Interviewer: The target is a UL30 family ribosomal protein from a Micrarchaeota archaeon, and the binder is a nanobody.
Target sequence: MLIAIIRVRGSIGVTHKVAETMKQLHLTRKNHCVVIEETETLKGMLQKVKDYVTWGELTEETNKKISAKGKQPYRLNPPKGGFKGSIKQPYPKGALGNRKEKINDLVNRML
Starting design: EVQLVESGGGLVQAGGSLRLSCVASGISELSPYMAWYRQPPGNERDWVATIFFELRFYADSVKGRFTVSRDNAKNTLYLQMNSLEPEDTATYYCWDNDNLIWGQGTLVTVSS

Predicted structure:
């Protein structure tokens, strides 16, 4: 299952462990996005960085659109209409964490 | 035009090893996200391994036996397959996520 991972929060106050995991994912700046196949190992990495990113299952249609931006990591625009919630709380009350298929709406607002 | 060509498949006995190659042309460097998939006879295409920048991920069925790697100087992605089992019999495909292309595939047959 293909997922998109978007960095929602910047680097202020980030622990060494979070920063290292973000570097491995190439999510080093706010609004950067990567697309990758979900694995058990990746789920573990996401738990380490869950307070800084949002992710979800990417459709083939959305993958086609974001891939047109070139090579990963994708440098997306700030989302039209914002993240629609606190960047310090998990979805749906906030912007962070697993938003399942709703990640496609967010990606499209950031293209 | 970006093209992927797999090679290195063939007939091998159980317990044996093969190294598959995927040569990319039409680009100056390999994409950061590339993968190997396989399609067993009469079945759907299954994920095998991913290379994502410096990260490498494996399906549980191949973990510890298969290794994905790349040689950027040769624009080539590799899949080293050790301790092969009959269940590994499939056509193996190279996938480039950034260019959204598949290779033509290379057949691996593992006999008992």
């Amino acid at each position: 299952m293909l997922i998109a991972i978007i960095r929602v929060r910047g680097s202020i106050g980030v622990t060494h462990k979070v920063a290292e995991t973000m570097k491995q994912l190439h999510l080093t700046r706010k609004n950067h996005c990567v697309v990758i196949e979900e694995t058990e190992t990746l789920k573990g990495m996401l738990q380490k960085v869950k307070d800084y990113v949002t992710w979800g299952e990417l459709t083939e249609e959305t993958n086609k659109k974001i891939s047109a931006k070139g090579k990963q990591p994708y440098r997306l625009n700030p989302p039209k209409g914002g993240f629609k919630g606190s960047i310090k709380q998990p979805y749906p009350k906030g912007a962070l964490g697993n938003r399942k298929e709703k990640i496609n709406d967010l990606v499209n607002r950031m293209l | 035009e970006v093209q992927l060509v797999e090679s290195g498949g063939g007939l091998v006995q159980a317990g044996g090893s093969l190294r598959l190659s995927c040569v990319a042309s039409g680009i100056s460097e390999l994409s950061p996200y590339m993968a190997w998939y396989r399609q067993p006879p009469g079945n759907e295409r299954d994920w095998v391994a991913t290379i994502f920048f410096e990260l490498r991920f494996y399906a549980d069925s191949v973990k510890g036996r298969f290794t994905v790697s790349r040689d950027n100087a040769k624009n080539t992605l590799y899949l080293q397959m050790n301790s092969l089992e009959p269940e590994d019999t499939a056509t193996y495909y190279c996938w480039d996520n950034d260019n959204l292309i598949w290779g033509q595939g290379t057949l691996v047959t593992v006999s008992s």
Every structure and every effect on binding discussed here is a computer prediction, not a measurement. The first mutant carries two replacements, F53Y in CDR2 and D98E in CDR3. What do the old residues do?

Designer: Counting straight along the binder's chain, F53 packs against the target's H26, Q72 and P73. D98 sits close to S67, G70, K71, Q72 and Y74 but makes only slight contact. The mutant ranks better than the start and becomes the working design. Y53 keeps H26 and Q72 and adds a hydrogen bond to the backbone of Q72, while E98 bonds to Q72 as well. The likely gain is polar: tyrosine brings a hydroxyl that phenylalanine lacks. The two replacements arrive together, so neither can claim the credit.

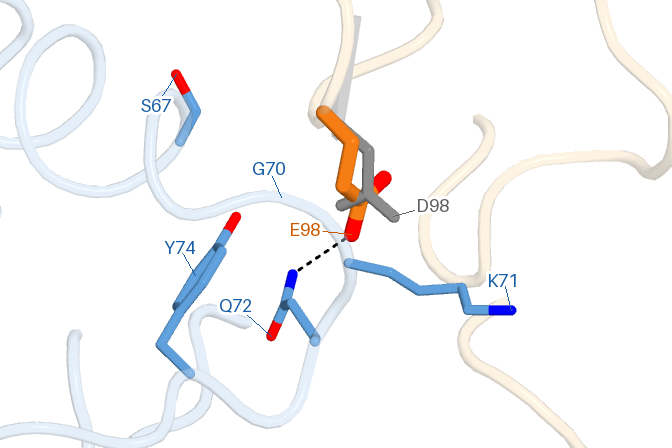
Binder replacement D98E beside target residues S67, G70, K71, Q72 and Y74, with the old side chain in gray, the new one in orange and the target in blue. In every panel, a dashed line is a polar contact in that particular model; only those that persist from model to model count as bonds in the text.

Interviewer: Next come F52M and Y53R, neighbors in CDR2. What is at stake there?

Designer: F52 lies against the target's L25, V34, I36 and Q72, and Y53 holds H26 and Q72. This mutant ranks far worse, so the working design stays. The model doesn't settle on a trustworthy pose, which leaves no new contacts to read. A plausible reason is that both aromatic rings disappear at once, one of them in favor of a charged side chain.

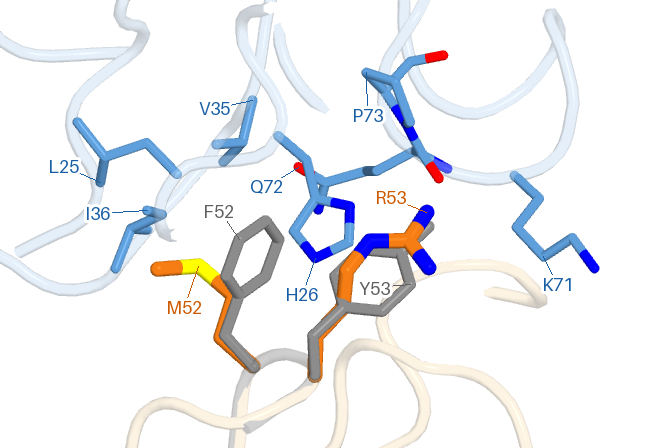
Binder replacements F52M and Y53R, laid onto the earlier design's pose, near target residues L25, H26, V35, I36, K71, Q72 and P73.

Interviewer: What about L55Q in CDR2 with E98P in CDR3?

Designer: L55 packs on the target's Q24 and M45, and E98 hydrogen-bonds to Q72. With both replaced, the design ranks far worse and is dropped. Q55 still meets Q24 but loses M45. P98 rests against S67, G70, K71 and Y74, without the bond to Q72. Elsewhere, F52 picks up H26 and W95 picks up L2, while Y33 lets go of L2. Glutamine is more polar than leucine, which probably suits M45 less well, though the change at 98 may matter just as much.

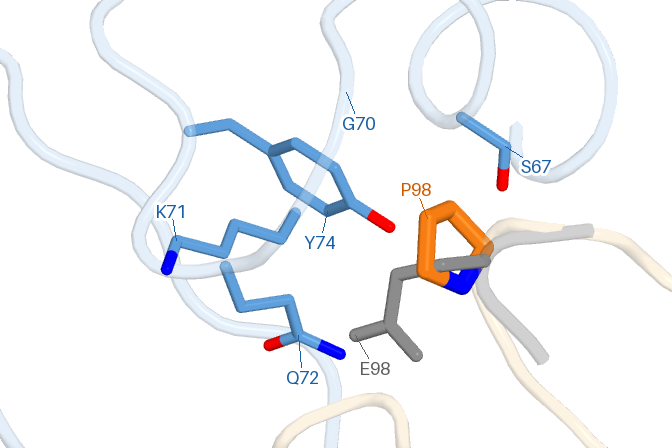
Binder replacement E98P near target residues S67, G70, K71, Q72 and Y74.

Interviewer: Now F52H together with Y53R.

Designer: The old pair is the same as before: F52 on L25, V34, I36 and Q72, and Y53 on H26 and Q72. Again the result ranks far worse, and the working design is unchanged. No pose is reliable enough to describe contacts. Histidine keeps a ring but is more polar than phenylalanine, a doubtful match for L25, V34 and I36. Y53R is present here too, so the blame can't be divided.

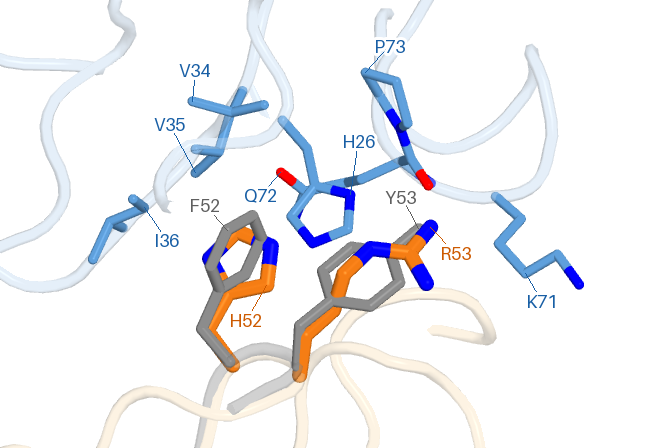
Binder replacements F52H and Y53R, laid onto the earlier design's pose, near target residues H26, V34, V35, I36, K71, Q72 and P73.

Interviewer: The next mutant reaches into CDR1, with E29L, and pairs it with L55P.

Designer: E29 forms a salt bridge with the target's K71, and L55 covers Q24 and M45. The mutant ranks far worse and goes no further. Its predicted pose is too uncertain to show what replaces those contacts. Leucine has no charge, so it can't keep the salt bridge, and that may be part of the cost. How much L55P adds is unknown.

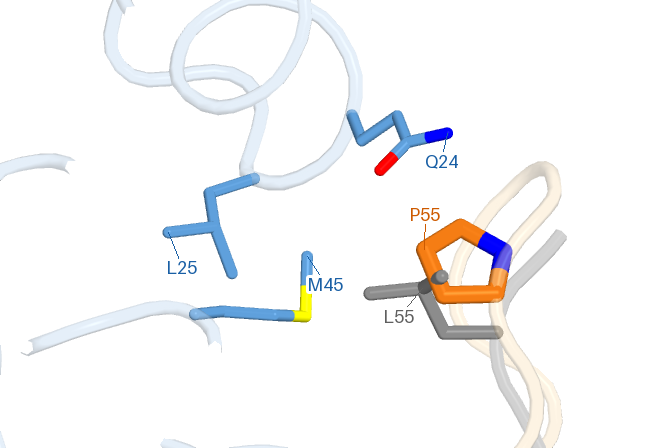
Binder replacement L55P near target residues Q24, L25 and M45.

Interviewer: Then Y33H in CDR1 and N97D in CDR3.

Designer: Y33 packs on L2, V35 and I36 of the target, and N97 hydrogen-bonds to N63. This combination ranks far worse, so it isn't kept. H33 and D97 both bond to Q72 instead, and E98 loses its own bond to that residue. The new contacts crowd onto Q72 while the nonpolar ones at 33 vanish. Histidine, smaller and more polar than tyrosine, may simply cover that greasy patch less well.

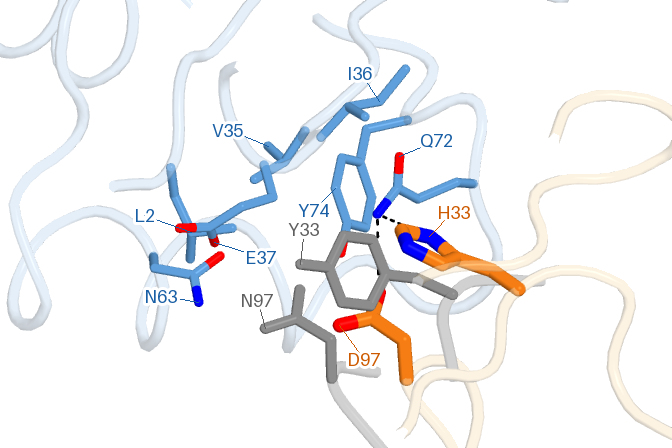
Binder replacements Y33H and N97D near target residues L2, V35, I36, E37, N63, Q72 and Y74.

Interviewer: F57M is a single replacement in CDR2. What does F57 touch?

Designer: It packs on the target's I36, T39, T41 and L42. The mutant ranks worse, though not drastically, and the working design stands. M57 keeps I36 and T39 but loses T41 and L42, and L55 drops its contact with Q24. Methionine is nonpolar too but has no aromatic ring, so it probably covers less of this surface. With only one replacement, the effect does belong to position 57.

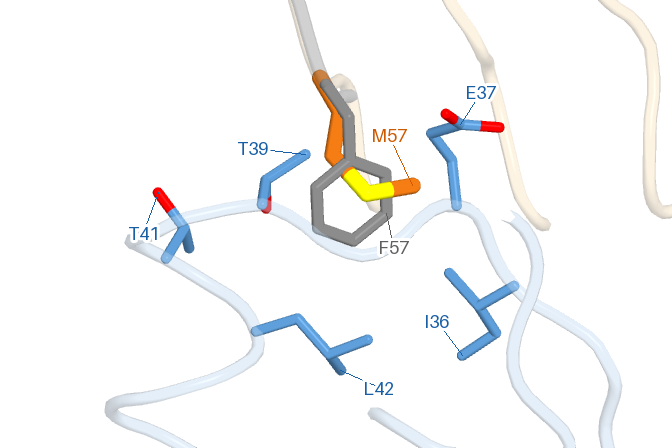
Binder replacement F57M near target residues I36, E37, T39, T41 and L42.

Interviewer: F52W keeps an aromatic at position 52. It comes with N97L.

Designer: F52 rests on L25, V34, I36 and Q72, and N97 bonds to N63. Even so, the pair ranks far worse and is set aside. W52 holds V34, I36 and Q72 and gains V35, but loses L25. L97 packs on L2 and gives up N63. Y33 turns toward Q72, bonding to its backbone, and leaves L2 and V35; P32 loses K71. One likely cost is at 97, where leucine's side chain can't hydrogen-bond to N63.

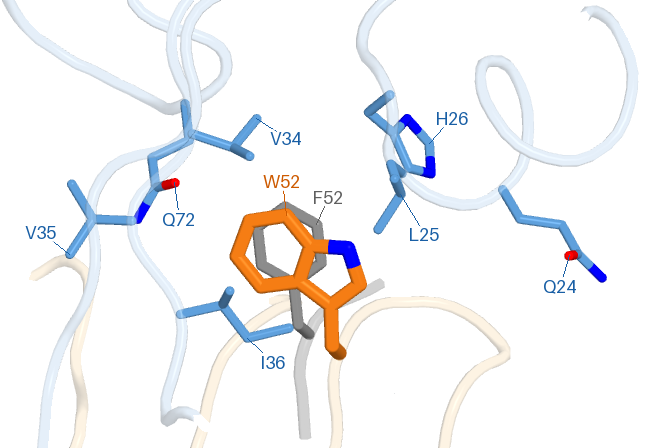
Binder replacement F52W, from the mutant that also carries N97L, near target residues Q24, L25, H26, V34, V35, I36 and Q72.

Interviewer: The same F52W appears again, now with L100A in CDR3.

Designer: L100 packs on the target's K64 and S67, while F52 has the contacts just described. This mutant also ranks far worse, leaving the working design in place. W52 looks busy: it packs on L25, V34 and I36 and bonds to Q72 and to the backbone of V35. But A100 has no lasting contact, N97 loses N63, W47 loses its packing on E37, and L55 loses Q24. Alanine is probably too small to do leucine's job, and the extra bonds at 52 don't make up the difference.

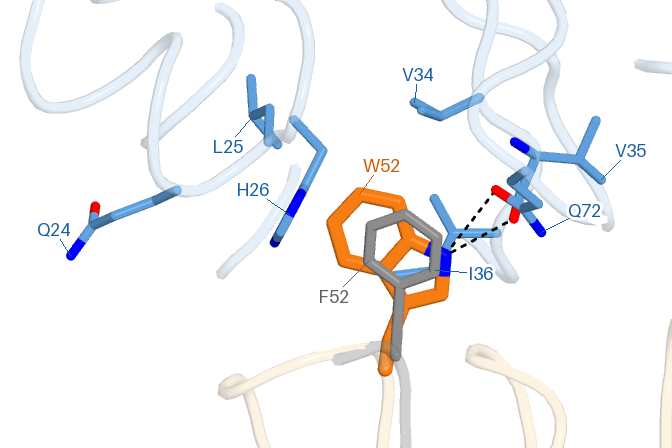
Binder replacement F52W, from the mutant that also carries L100A, near target residues Q24, L25, H26, V34, V35, I36 and Q72.

Interviewer: Y53S and L100D come next.

Designer: Y53 packs on H26 and Q72 and bonds to the backbone of Q72; L100 packs on K64 and S67. Replacing both yields a design that ranks far worse, so nothing carries forward. The prediction gives no dependable pose. Serine has a hydroxyl but no ring, and aspartate puts a charge where a nonpolar side chain sat, so lost packing is a reasonable guess at both sites.

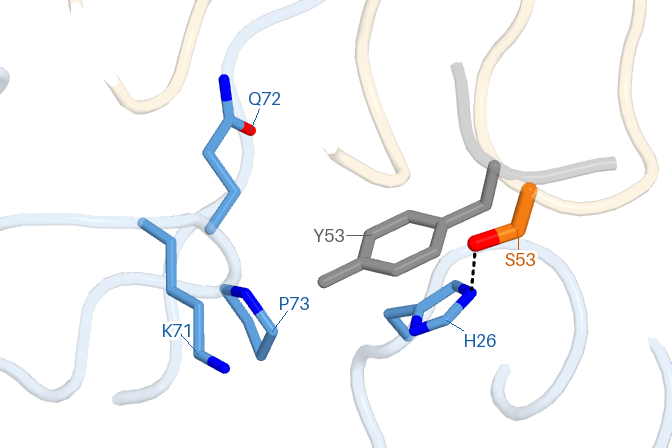
Binder replacement Y53S near target residues H26, K71, Q72 and P73.

Interviewer: Y33W stands alone. Does the larger aromatic find a place?

Designer: Y33 packs on L2, V35 and I36. With tryptophan there, the design ranks far worse, and the working design keeps its tyrosine. No pose is firm enough to show what W33 touches. Tryptophan is bulkier and may not fit, but the contacts can't confirm it.

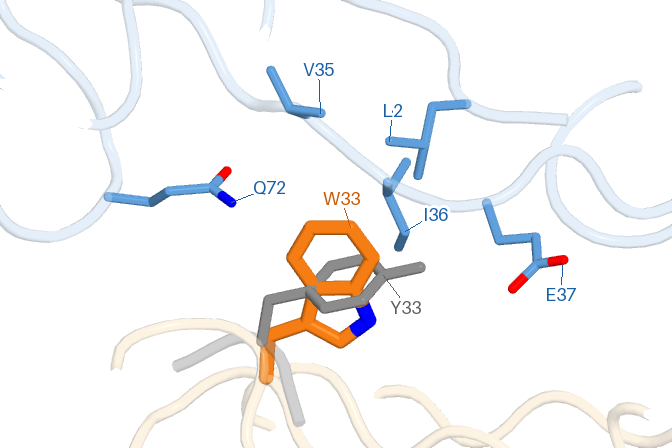
Binder replacement Y33W near target residues L2, V35, I36, E37 and Q72.

Interviewer: What happens with P32T in CDR1 and L100P in CDR3?

Designer: P32 packs on K71, and L100 on K64 and S67. The double mutant ranks far worse and is discarded. T32 still packs on K71, but P100 only grazes S67 and loses K64. E98 trades its bond to the side chain of Q72 for one to the backbone. The visible loss is at 100, where proline is smaller than leucine, though T32 can't be cleared.

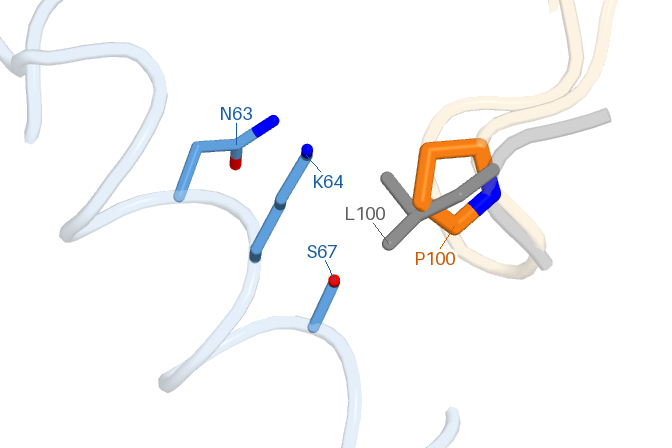
Binder replacement L100P near target residues N63, K64 and S67.

Interviewer: Now N97R with E98D, side by side in CDR3.

Designer: N97 has its bond to N63, and E98 has its bond to Q72. This mutant ranks better and becomes the new working design. R97 bonds to both N63 and Y74 and packs on V35. D98 packs on K71, without the bond to Q72. There is a price: Y33 loses its packing on L2, V35 and I36. Arginine is longer than asparagine and can hydrogen-bond to several partners, which probably helps, but D98 shares the result.

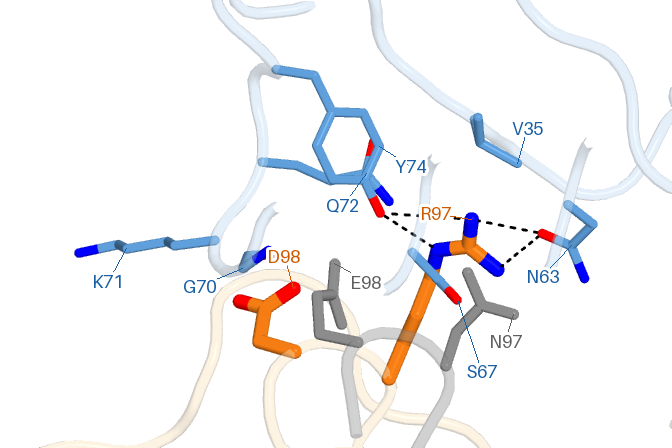
Binder replacements N97R and E98D near target residues V35, N63, S67, G70, K71, Q72 and Y74.

Interviewer: R97N puts the asparagine back, and L100G joins it.

Designer: In the working design, R97 touches V35, N63 and Y74, while L100 now has only a faint contact with S67. The mutant ranks far worse, so R97 and L100 remain. N97 returns to its single bond with N63, and G100 has no steady contact. Y33 recovers L2, V35 and I36, which evidently isn't enough. The shorter asparagine reaches fewer partners, a likely part of the loss, but the glycine is there as well.

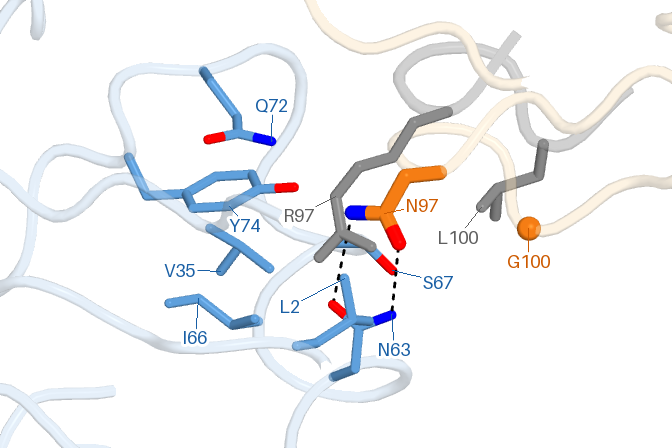
Binder replacements R97N and L100G near target residues L2, V35, N63, I66, S67, Q72 and Y74.

Interviewer: L55Y and D98E are tried together next.

Designer: L55 packs on Q24 and M45, and D98 on K71. The pair ranks far worse and is rejected. Y55 keeps Q24 but loses M45, E98 stays on K71, and R97 gains a bond to S67. Since 98 keeps its charge and its contact, the visible loss is at 55, where tyrosine is larger and more polar than leucine. That is only a hint, because the two changes aren't separated.

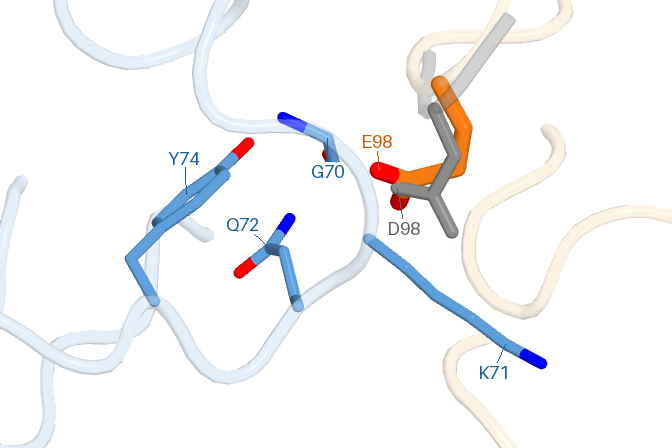
Binder replacement D98E near target residues G70, K71, Q72 and Y74.

Interviewer: P32N is made alone. P32's contact is K71, isn't it?

Designer: Yes, it packs there. The mutant ranks better and becomes the working design. Oddly, N32 has no steady contact with the target at all. Instead, Y33, W47 and T50 all gain hydrogen bonds to E37. Those bonds probably account for the improvement, but the contacts don't show how N32 brings them about.

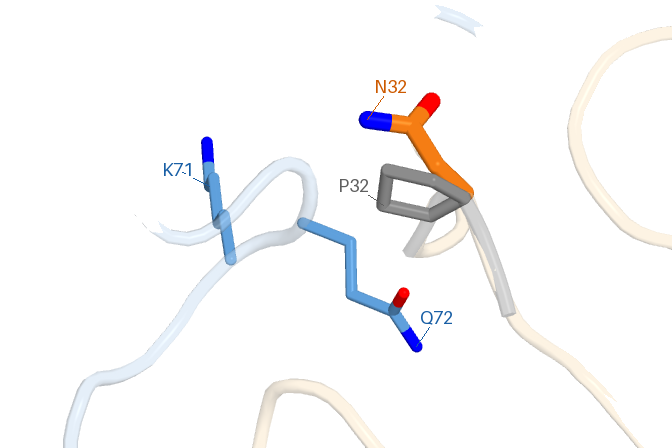
Binder replacement P32N near target residues K71 and Q72.

Interviewer: F52M returns, this time with Y53F.

Designer: F52 packs on L25, V34, I36 and Q72; Y53 packs on H26 and Q72 and bonds to the backbone of Q72. The outcome ranks far worse, and the working design holds. M52 keeps only V34 and I36. F53 packs on H26, Q72 and P73 but, having no hydroxyl, can't make tyrosine's bond. N32 bonds to the backbone of Q72 and L55 gains L25, yet all three bonds to E37 are gone. Which replacement costs more is unclear.

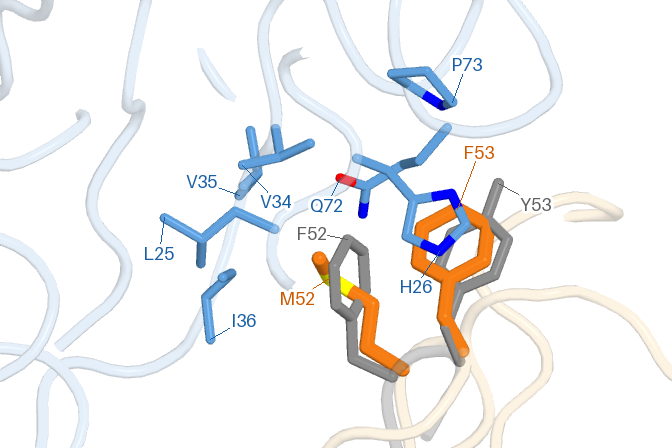
Binder replacements F52M and Y53F near target residues L25, H26, V34, V35, I36, Q72 and P73.

Interviewer: And Y53P with D98T?

Designer: Y53 has the same hold on H26 and Q72, and D98 packs on K71. The mutant ranks worse, by a plain rather than a large margin, so it isn't adopted. P53 keeps H26 but loses Q72, and T98 stays on K71 without a negative charge. N32 now packs on K71 and bonds to the backbone of Q72, and Y33 regains I36, but the bonds to E37 disappear. Proline has neither tyrosine's ring nor its hydroxyl, a probable part of the cost.

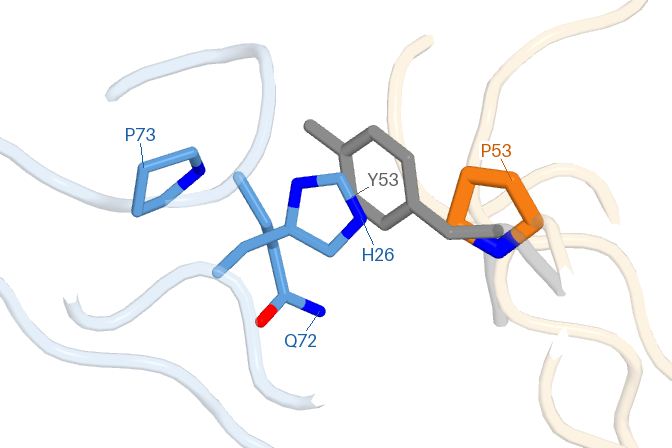
Binder replacement Y53P near target residues H26, Q72 and P73.

Interviewer: F57L and R97K both look like milder changes. How do they do?

Designer: F57 packs on I36, T39, T41 and L42; R97 packs on V35 and bonds to N63 and Y74. Together the replacements rank worse, and the working design is kept. L57 retains only T41. K97 holds all of arginine's contacts and adds a bond to S67. Y33 gains I36 and the backbone of E37, and W95 gains L2, but the three bonds to the side chain of E37 are lost. The smaller leucine probably covers less surface, though R97K can't be ruled out as a cause.

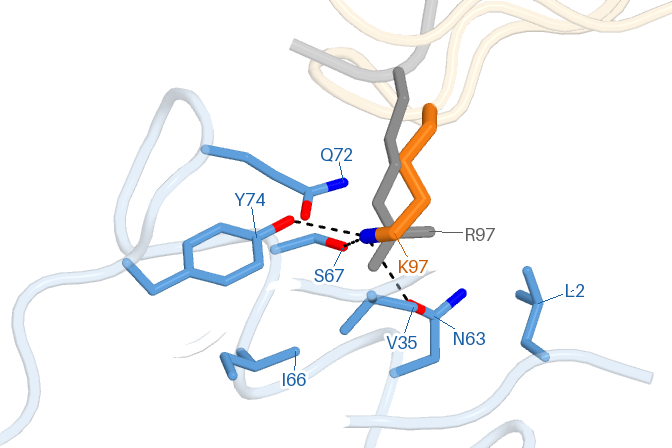
Binder replacement R97K near target residues L2, V35, N63, I66, S67, Q72 and Y74.

Interviewer: So which design comes out best?

Designer: The one with P32N, F53Y and N97R. Position 98 goes to glutamate and back to aspartate, so it matches the start. This design ranks far better than the starting one, with a confident predicted interface.
Final design: EVQLVESGGGLVQAGGSLRLSCVASGISELSNYMAWYRQPPGNERDWVATIFYELRFYADSVKGRFTVSRDNAKNTLYLQMNSLEPEDTATYYCWDRDNLIWGQGTLVTVSS

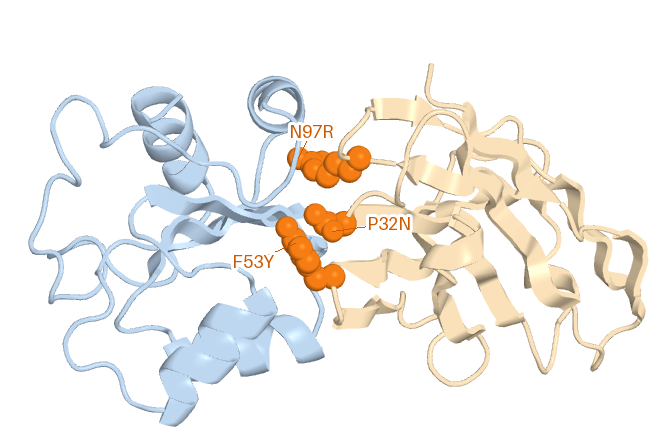
The whole final complex, with the target in pale blue, the binder in pale orange and the side chains that differ from the start shown as orange spheres.

Interviewer: What does this target want from a binder?

Designer: The predictions favor a nonpolar, mostly aromatic CDR2 core. F52 covers L25, V34 and I36, and methionine, histidine and tryptophan all fall short there, though always with a second replacement. F57 serves I36, T39, T41 and L42; methionine alone ranks worse, and leucine does so in a pair. L55 suits Q24 and M45, while glutamine, proline and tyrosine appear only in losing pairs.

Around that core, polar groups matter. At 53, tyrosine's ring and hydroxyl suit H26 and Q72. At 97, arginine reaches V35, N63 and Y74; lysine makes similar contacts, but only in a mutant that ranks worse. At 98, an acid near K71 appears in both improving pairs, though aspartate and glutamate are never compared alone. E29 offers another negative charge for K71, tested only alongside L55P.

Tyrosine at 33 is worth keeping: tryptophan alone ranks far worse, and histidine does so in a pair. Its bond to E37, along with those from W47 and T50, accompanies the gain from P32N. L100 is a caution, since alanine, aspartate, proline and glycine all sit in mutants that rank far worse, even though its contact in the later designs is faint.

What to avoid, then, is shrinking or charging the CDR2 core, or trading away the bonds to E37, N63 and Q72 for new contacts elsewhere. Several mutants gain contacts and still rank worse, so a contact count alone is a poor guide. Most of these lessons come from paired replacements, and single changes would test them better.